Our target is a molecular chaperone from Acinetobacter, or possibly one domain of it.

Target sequence: MATDRESQFWINIQEIPPKPEVENTLQLAVRSKIKLFYRPKSVELELSDAVKQLRWYVEGNTLKLENKSPLFVTIGDLKLNNETQPVANMNHDMVAPFKTIDVLKNLPKNLSSISYTYINEYGGNTSMPAVALK

Starting minibinder: MKLAFEVELDGVPLDVPIDQDTPQRQLVPAPGEPVEPNPRVTPVELDDGRQALRVTVEEDGEIRAFLIWVEPADN

Predicted starting complex, target first:
């Protein structure tokens, strides 16, 4: 387990179904996975400060997000240009420490800016200033 | 992302903040509250030898049972 960055674990929750009354009855075994992030004591950075270390850029037709921080960051809503509706589906919405992800592919022509939220420590959206894209 | 979920243990609801800034955070009430044994939460061994918790909850007169375990995410 790294000591210079957050690590991710999964909490698995799986229901134990009741015994069926009839043999060969279809039983659905639902497993839920919940993200658990472990932050070592040596990592003293707050999530709000980590978000300031994100770098958004376009490469070809792909919107990329580089995370220069030691924390995981999850994007909530992403809006293109001055649109009021968030994009319906992101390719990826979570960026690991010190990694880059492709957030959107096949971008519209004339993309000049984005606005976005990140998922704060209480599970809500926190708005960030708009980012001009080069 | 921090995710909190509610688990009722023996009729006591718990908000479990999955805290990214405290590696020793416990799944217990705040300090000073009594901690009682809970027969609805028992350790079990999965088929592959991993440890898990078996948690039972009562909802609308029905008993539901769950297995809960933790595993690392792929890096």
């Amino acid at each position: 387990m790294a000591t210079d960055r957050e690590s991710q674990f999964w909490i698995n929750i799986q229901e134990i179904p009741p015994k069926p009354e009839v043999e060969n009855t279809l039983q659905l075994a639902v497993r839920s996975k919940i993200k658990l992030f472990y932050r070592p004591k040596s990592v003293e950075l707050e999530l709000s400060d980590a978000v300031k270390q994100l770098r958004w850029y376009v490469e070809g037709n792909t919107l990329k997000l580089e995370n220069k921080s030691p924390l995981f960051v999850t994007i909530g809503d992403l809006k293109l240009n001055n649109e009021t509706q968030p994009v319906a589906n992101m390719n990826h919405d979570m960026v690991a420490p010190f990694k880059t992800i492709d957030v959107l592919k096949n971008l519209p022509k004339n993309l000049s800016s984005i606005s976005y939220t990140y998922i704060n420590e209480y599970g809500g959206n926190t708005s960030m200033p708009a980012v001009a894209l080069k | 992302m921090k995710l909190a979920f509610e688990v009722e243990l023996d009729g006591v609801p718990l908000d479990v903040p999955i805290d990214q800034d405290t590696p020793q955070r416990q799944l217990v009430p705040a300090p000073g509250e009594p901690v009682e044994p809970n027969p609805r939460v028992t350790p079990v061994e999965l088929d592959d030898g991993r440890q898990a918790l078996r948690v039972t909850v009562e909802e609308d007169g029905e008993i539901r049972a769950f297995l809960i375990w933790v595993e690392p995410a792929d890096n």

Every structure and binding outcome here comes from computation, not experiment.

## Variant 1

In silico, K to L at position 2, D to T at 21 and E to S at 71 should leave affinity about unchanged, so the starting design remains our baseline. Binder residue 71 trades a salt bridge with target K33 for a hydrogen bond to target N12, keeping its backbone bond to target W10. The pose shifts, and L2 only grazes target E121. The salt bridge seems replaceable.

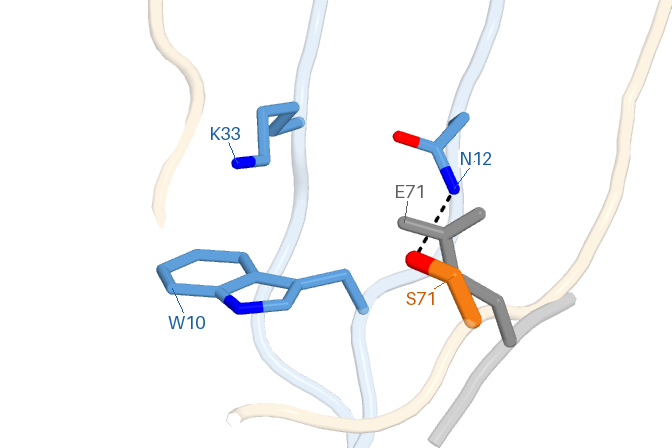
E to S at binder position 71 beside target W10, N12 and K33, with the old side chain gray, the new one orange and target residues blue. Only one of the repeated predictions is pictured each time, with dashes for its possible hydrogen bonds; some don't hold up in repeat predictions, and the text doesn't count them.

## Variant 2

Where we change I to F at position 18, Q to D at 20 and W to Q at 69, predicted affinity slips. No reliable pose emerges. In the baseline, binder W69 lies against target N12, Q14 and R31. Glutamine cannot supply that broad ring, a plausible cost, though two other substitutions accompany it.

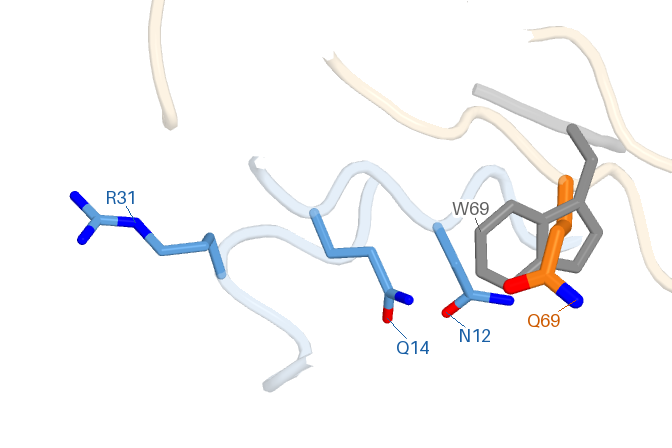
W to Q at binder position 69, with target N12, Q14 and R31.

## Variant 3

With F to W at position 66 and W to E at 69, the binder likely ranks below the baseline, again without a trustworthy pose. Binder F66 normally rests on target I13, Q14 and E15, where tryptophan may be too bulky. But both variants that lose W69 fare worse, which hints that its ring matters.

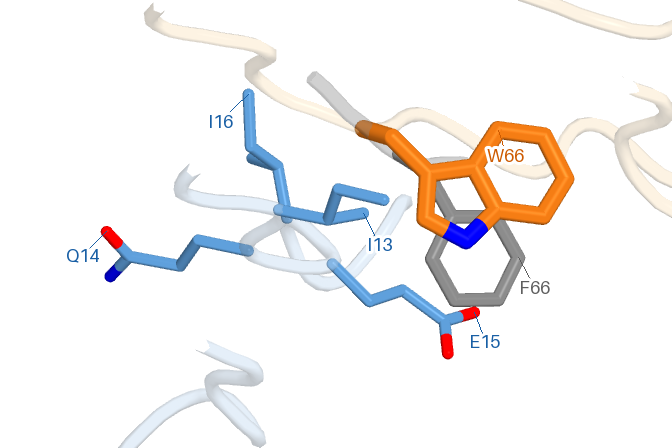
F to W at binder position 66, with target I13, Q14, E15 and I16.

## Variant 4

Relative to the baseline, I to A at position 18, D to Q at 21 and I to Q at 68 weaken the modelled association. The pose moves, and binder 18 and 21 lose their faint contacts. Binder Q68 still meets target I13, but a polar amide is probably a poorer partner for that hydrocarbon side chain.

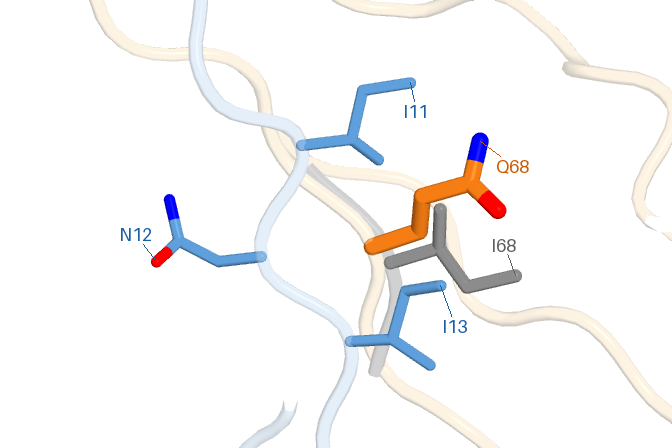
I to Q at binder position 68, with target I11, N12 and I13.

## Variant 5

The predicted effect of P to V at position 29 and A to R at 65 is favorable, and this becomes the baseline. Binder 65 keeps the same contacts with target I16. The news is at 29, where proline made no lasting contact. Valine packs against target L36 and Y38 and forms backbone hydrogen bonds with target F37 and R39.

Proline has no backbone NH to donate, so replacing it plausibly lets the binder's third strand pair with the target. In the shifted pose, binder Q26 also reaches target F37, T74 and I119.

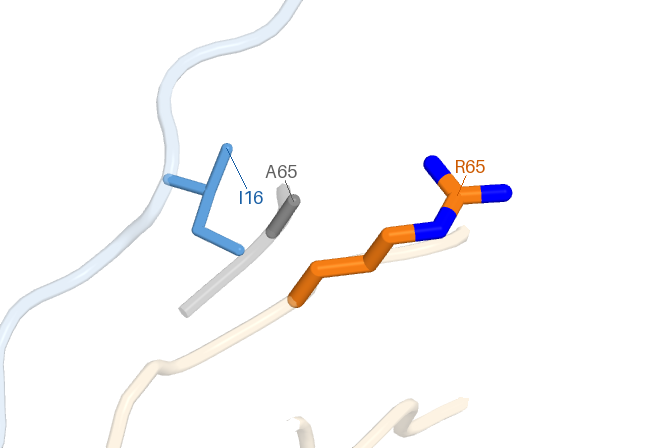
A to R at binder position 65, with target I16.

## Variant 6

After V to Y at position 70, E to D at 71 and P to G at 72, predicted binding is far weaker, and the binder cannot be placed with confidence. This stretch had packed on target F9 and bonded to target W10 and K33. Aspartate's shorter reach and glycine's flexibility could loosen it, but we cannot separate the three substitutions.

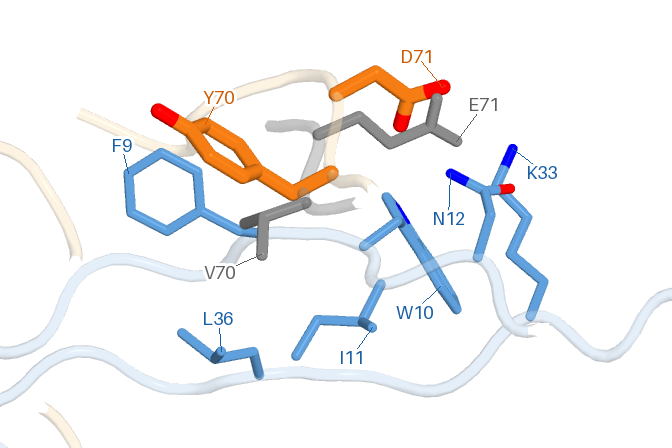
E to D at binder position 71 and V to Y at 70, with target F9, W10, I11, N12, K33 and L36.

## Variant 7

In silico, R to P at position 25 and P to A at 39 should lower affinity sharply. Binder 25 moves from target I119 to I34, and binder P31 loses target Y38. Binder 39 has no stable contact either way, though its proline might brace the loop. These modest changes do not explain so large a drop.

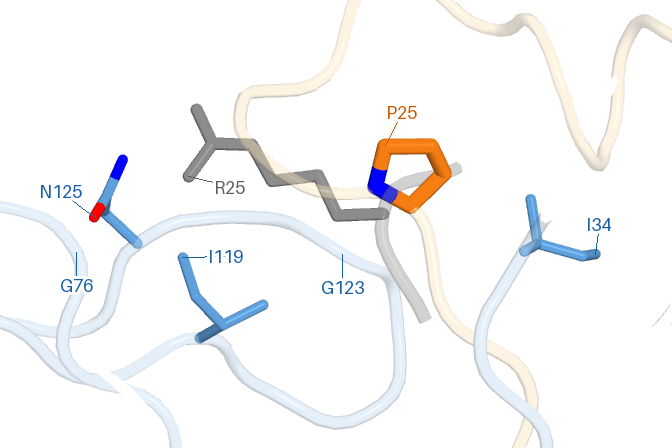
R to P at binder position 25, with target I34, G76, I119, G123 and N125.

## Variant 8

Where we make R to K at position 25, R to V at 65 and V to F at 70, computed affinity is roughly preserved, and the baseline stands. Binder 25 lets go of target I119, while 70 switches from target F9 to I11. Binder V65 holds target I16 just as alanine and arginine did, suggesting that the backbone matters more than the side chain here.

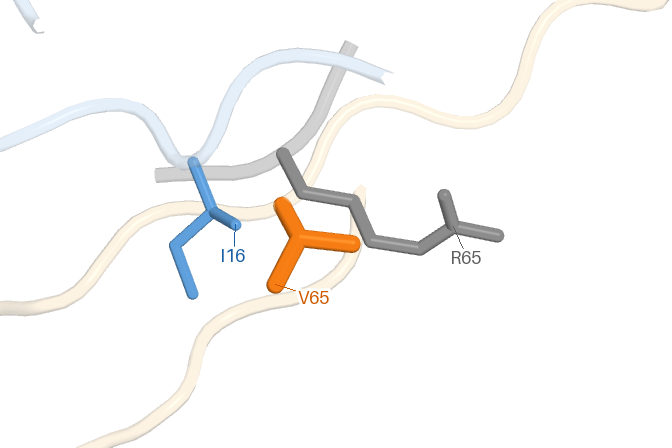
R to V at binder position 65, with target I16.

## Variant 9

With L to D at position 27 and L to I at 67, the binder likely ranks far below the baseline. Binder I67 retains its contacts with target Q14 and I16. Binder 27, however, loses its packing on target L36 and its backbone bonds to target K35 and F37. The pose shifts, and binder Q26 comes away too. A charged residue that favors strands poorly probably unzips this pairing.

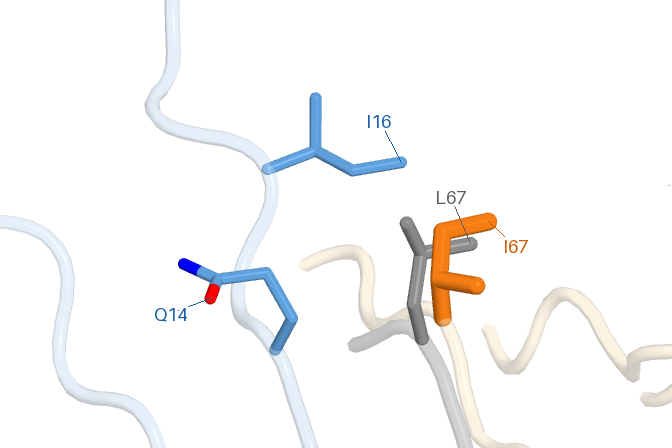
L to I at binder position 67, with target Q14 and I16.

## Variant 10

Relative to the baseline, V to M at position 7, A to Y at 30 and I to V at 68 strengthen the predicted association, and we carry all three forward. Alanine at 30 only brushed target R39, whereas tyrosine packs against it and hydrogen bonds to it, as suits a polar aromatic beside arginine. Binder V68 adds target I11 to its contact with I13, while binder M7 makes no lasting contact. Either 30 or 68 could account for the gain.

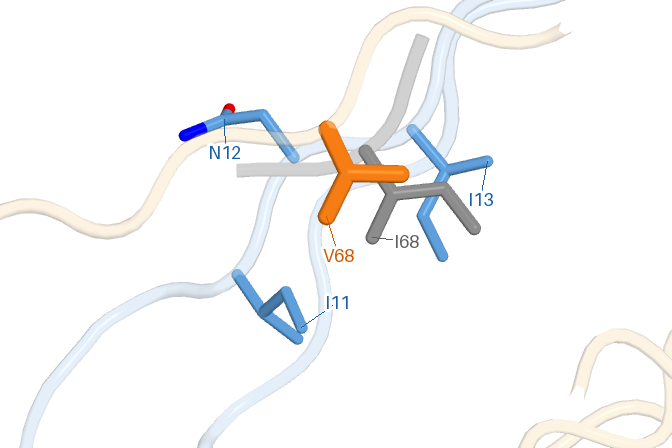
I to V at binder position 68, with target I11, N12 and I13.

## Variant 11

The computed effect of V to P at position 29 and E to Q at 71 is strongly detrimental. Proline erases the backbone bonds to target F37 and R39, and binder L27 loses its bond to target K35 as the pose shifts. Binder 71 also gives up the salt bridge to target K33. Serine tolerated that loss earlier, so broken strand pairing is the likelier cause.

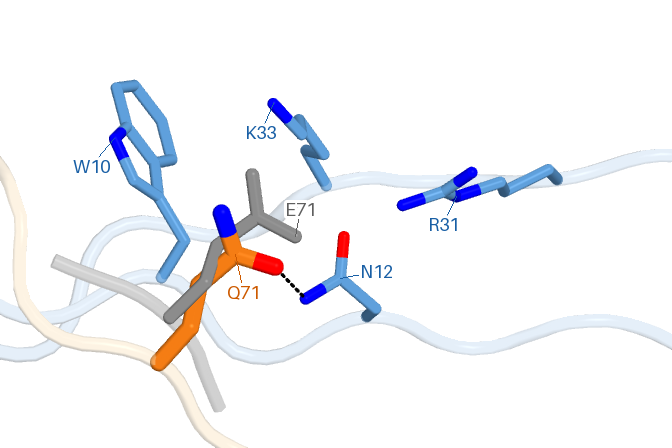
E to Q at binder position 71, with target W10, N12, R31 and K33.

## Variant 12

After L to R at position 9 and Y to L at 30, modelled binding is weaker. Binder L9 had packed on target M1 and F9, a greasy patch ill suited to a charge, and arginine leaves it. Binder L30 scarcely reaches target R39. In the altered pose, binder V12 and L14 also lose target Y38.

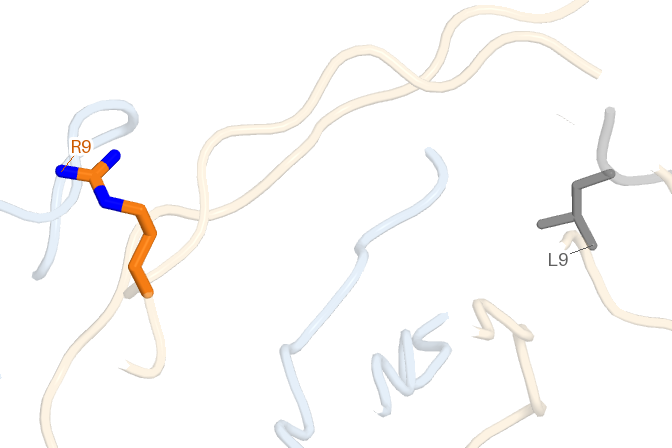
L to R at binder position 9, with the old binder laid onto the new pose and no target residue close enough to draw.

## Variant 13

In silico, Y to L at position 30 and L to K at 67 should reduce affinity greatly. Binder 30 loses target R39 altogether. Binder K67 keeps its backbone bond to target Q14 and its packing on I16, so its contacts reveal no defect. Still, this drop exceeds the previous one, and lysine may be a poor substitute beside a hydrophobic partner.

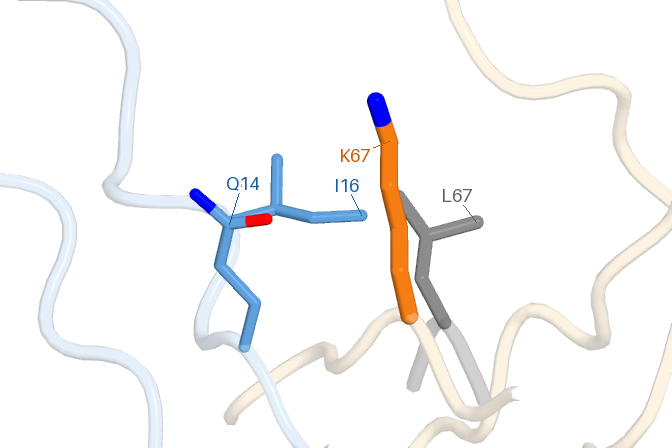
L to K at binder position 67, with target Q14 and I16.

## Variant 14

Where we introduce L to E at position 9, L to F at 14 and R to M at 25, predicted affinity falls steeply. Binder 25 touches the target only lightly before and after. Binder 9 abandons target M1 and F9, binder 14 leaves target Y38, and the pose shifts. Both charges tried at 9 lose the same packing, suggesting a need for a nonpolar side chain.

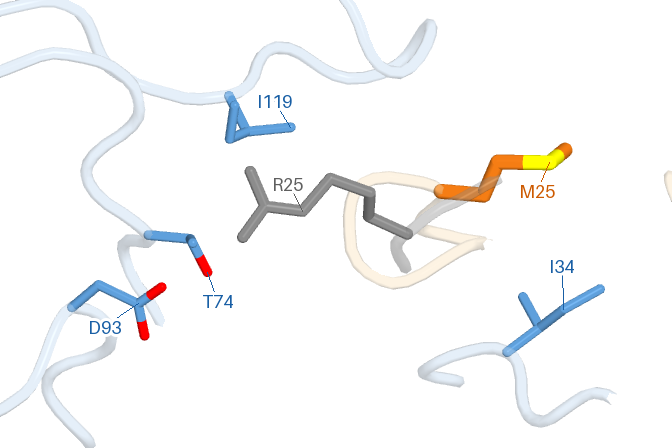
R to M at binder position 25, with target I34, T74, D93 and I119.

## Variant 15

With E to R at position 6, Q to F at 20 and Y to P at 30, the binder likely ranks beneath the baseline. Binder 6 stays out of steady contact, and F20 gains packing on target I13. But binder P30 loses tyrosine's hold on target R39, and binder L27 slips off target L36. Every variant replacing Y30 has fared worse, though always with other substitutions present.

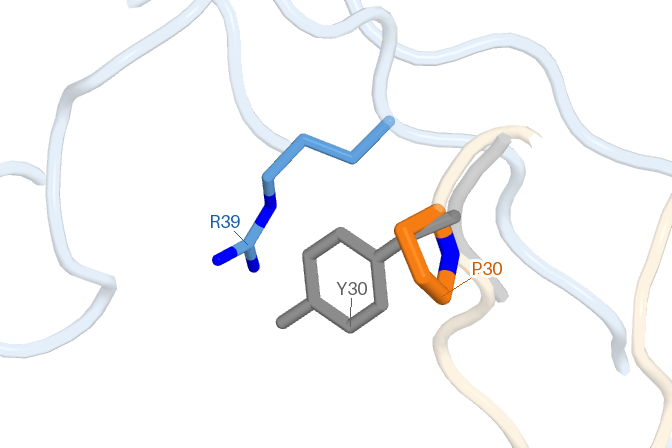
Y to P at binder position 30, with target R39.

## Variant 16

Relative to the baseline, L to V at position 14, R to P at 25 and Q to P at 51 strengthen the computed association, giving us a new baseline. Binder V14 keeps target Y38, and P51 makes no stable contact. Binder P25 settles against target G123, replacing arginine's scattered, glancing contacts. Elsewhere, binder L9 gains target L36, binder L27 gains target I34, and binder D10 bonds to the backbone of target M1.

Proline may steady the loop leading into the third strand. Yet it also appeared in the much weaker variant 7, so any benefit seems to depend on context.

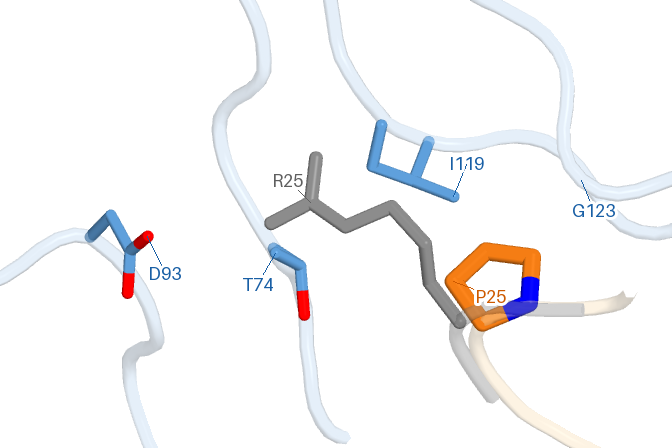
R to P at binder position 25, with target T74, D93, I119 and G123.

## Variant 17

The predicted effect of F to G at position 5, P to R at 72 and A to I at 73 is severely detrimental. Binder R72 and I73 actually add packing on target F9, and I73 on W10, though binder D10 loses its bond to target M1. Binder F5 had only grazed target I11. The contacts hardly explain the drop, but glycine in mid-strand may destabilize the binder itself.

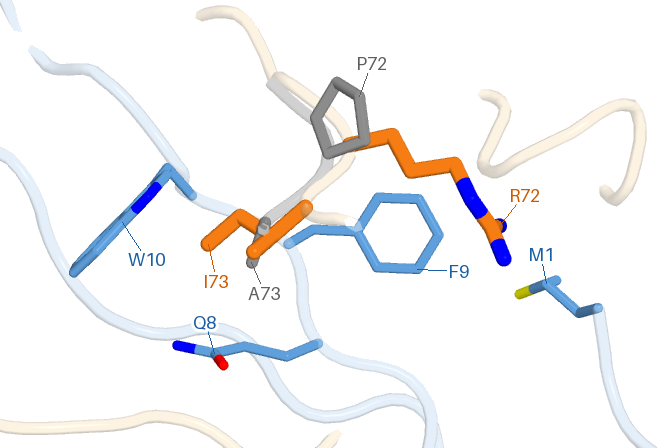
A to I at binder position 73 and P to R at 72, with target M1, Q8, F9 and W10.

## Variant 18

After E to P at position 6, D to G at 15 and P to R at 25, expected binding is weaker. Binder R25 keeps target G123 and adds I119, but binder D10 and W69 each lose a hydrogen bond. Neither binder 6 nor 15 holds the target. Both lie in strands, where proline and glycine may disturb the fold.

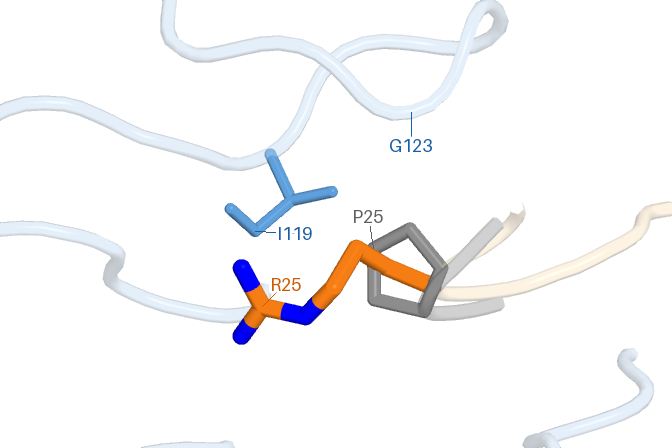
P to R at binder position 25, with target I119 and G123.

## What the target wants

The best design overall is variant 16, which includes the substitutions from variants 5 and 10. It is predicted to bind far better than the start, with a confidently modelled interface.

Final sequence: MKLAFEMELDGVPVDVPIDQDTPQPQLVVYPGEPVEPNPRVTPVELDDGRPALRVTVEEDGEIRRFLVWVEPADN

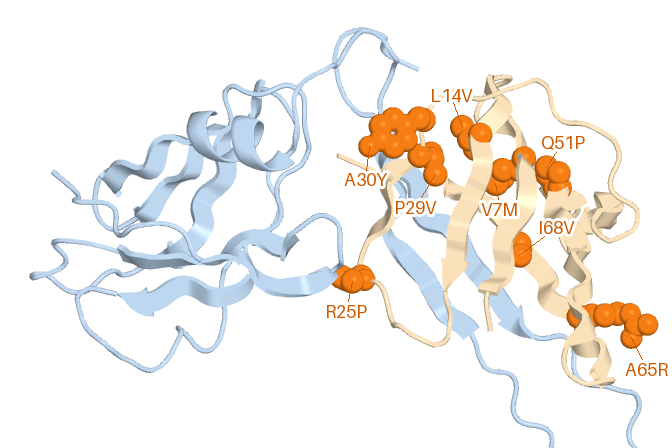
The whole final complex, with the target pale blue, the binder pale orange and side chains that differ from the start as orange spheres.

The predictions favor a binder that pairs backbones with two target strands. Binder 65, 67, 69, 71 and 73 run along the target from I16 to Q8. Here the better designs keep phenylalanine at 66, leucine at 67, a compact hydrophobic residue at 68 and tryptophan at 69. Position 65 is permissive, and the salt bridge from 71 appears optional.

Binder 27 and 29 pair with target K35, F37 and R39. Both favor hydrophobic, strand-forming residues that cover target L36, with tyrosine at 30 resting on target R39. Binder leucine at 9 and valines at 12 and 14 extend the packing over target M1, F9 and Y38.

Since substitutions always came in groups, these assignments remain inferences. The predictions argue against proline at 29, charges at 9, 27 or 67, and the loss of the rings at 30 or 69. They also caution against glycine or proline within the binder's supporting strands, where added contacts elsewhere do not make up the difference.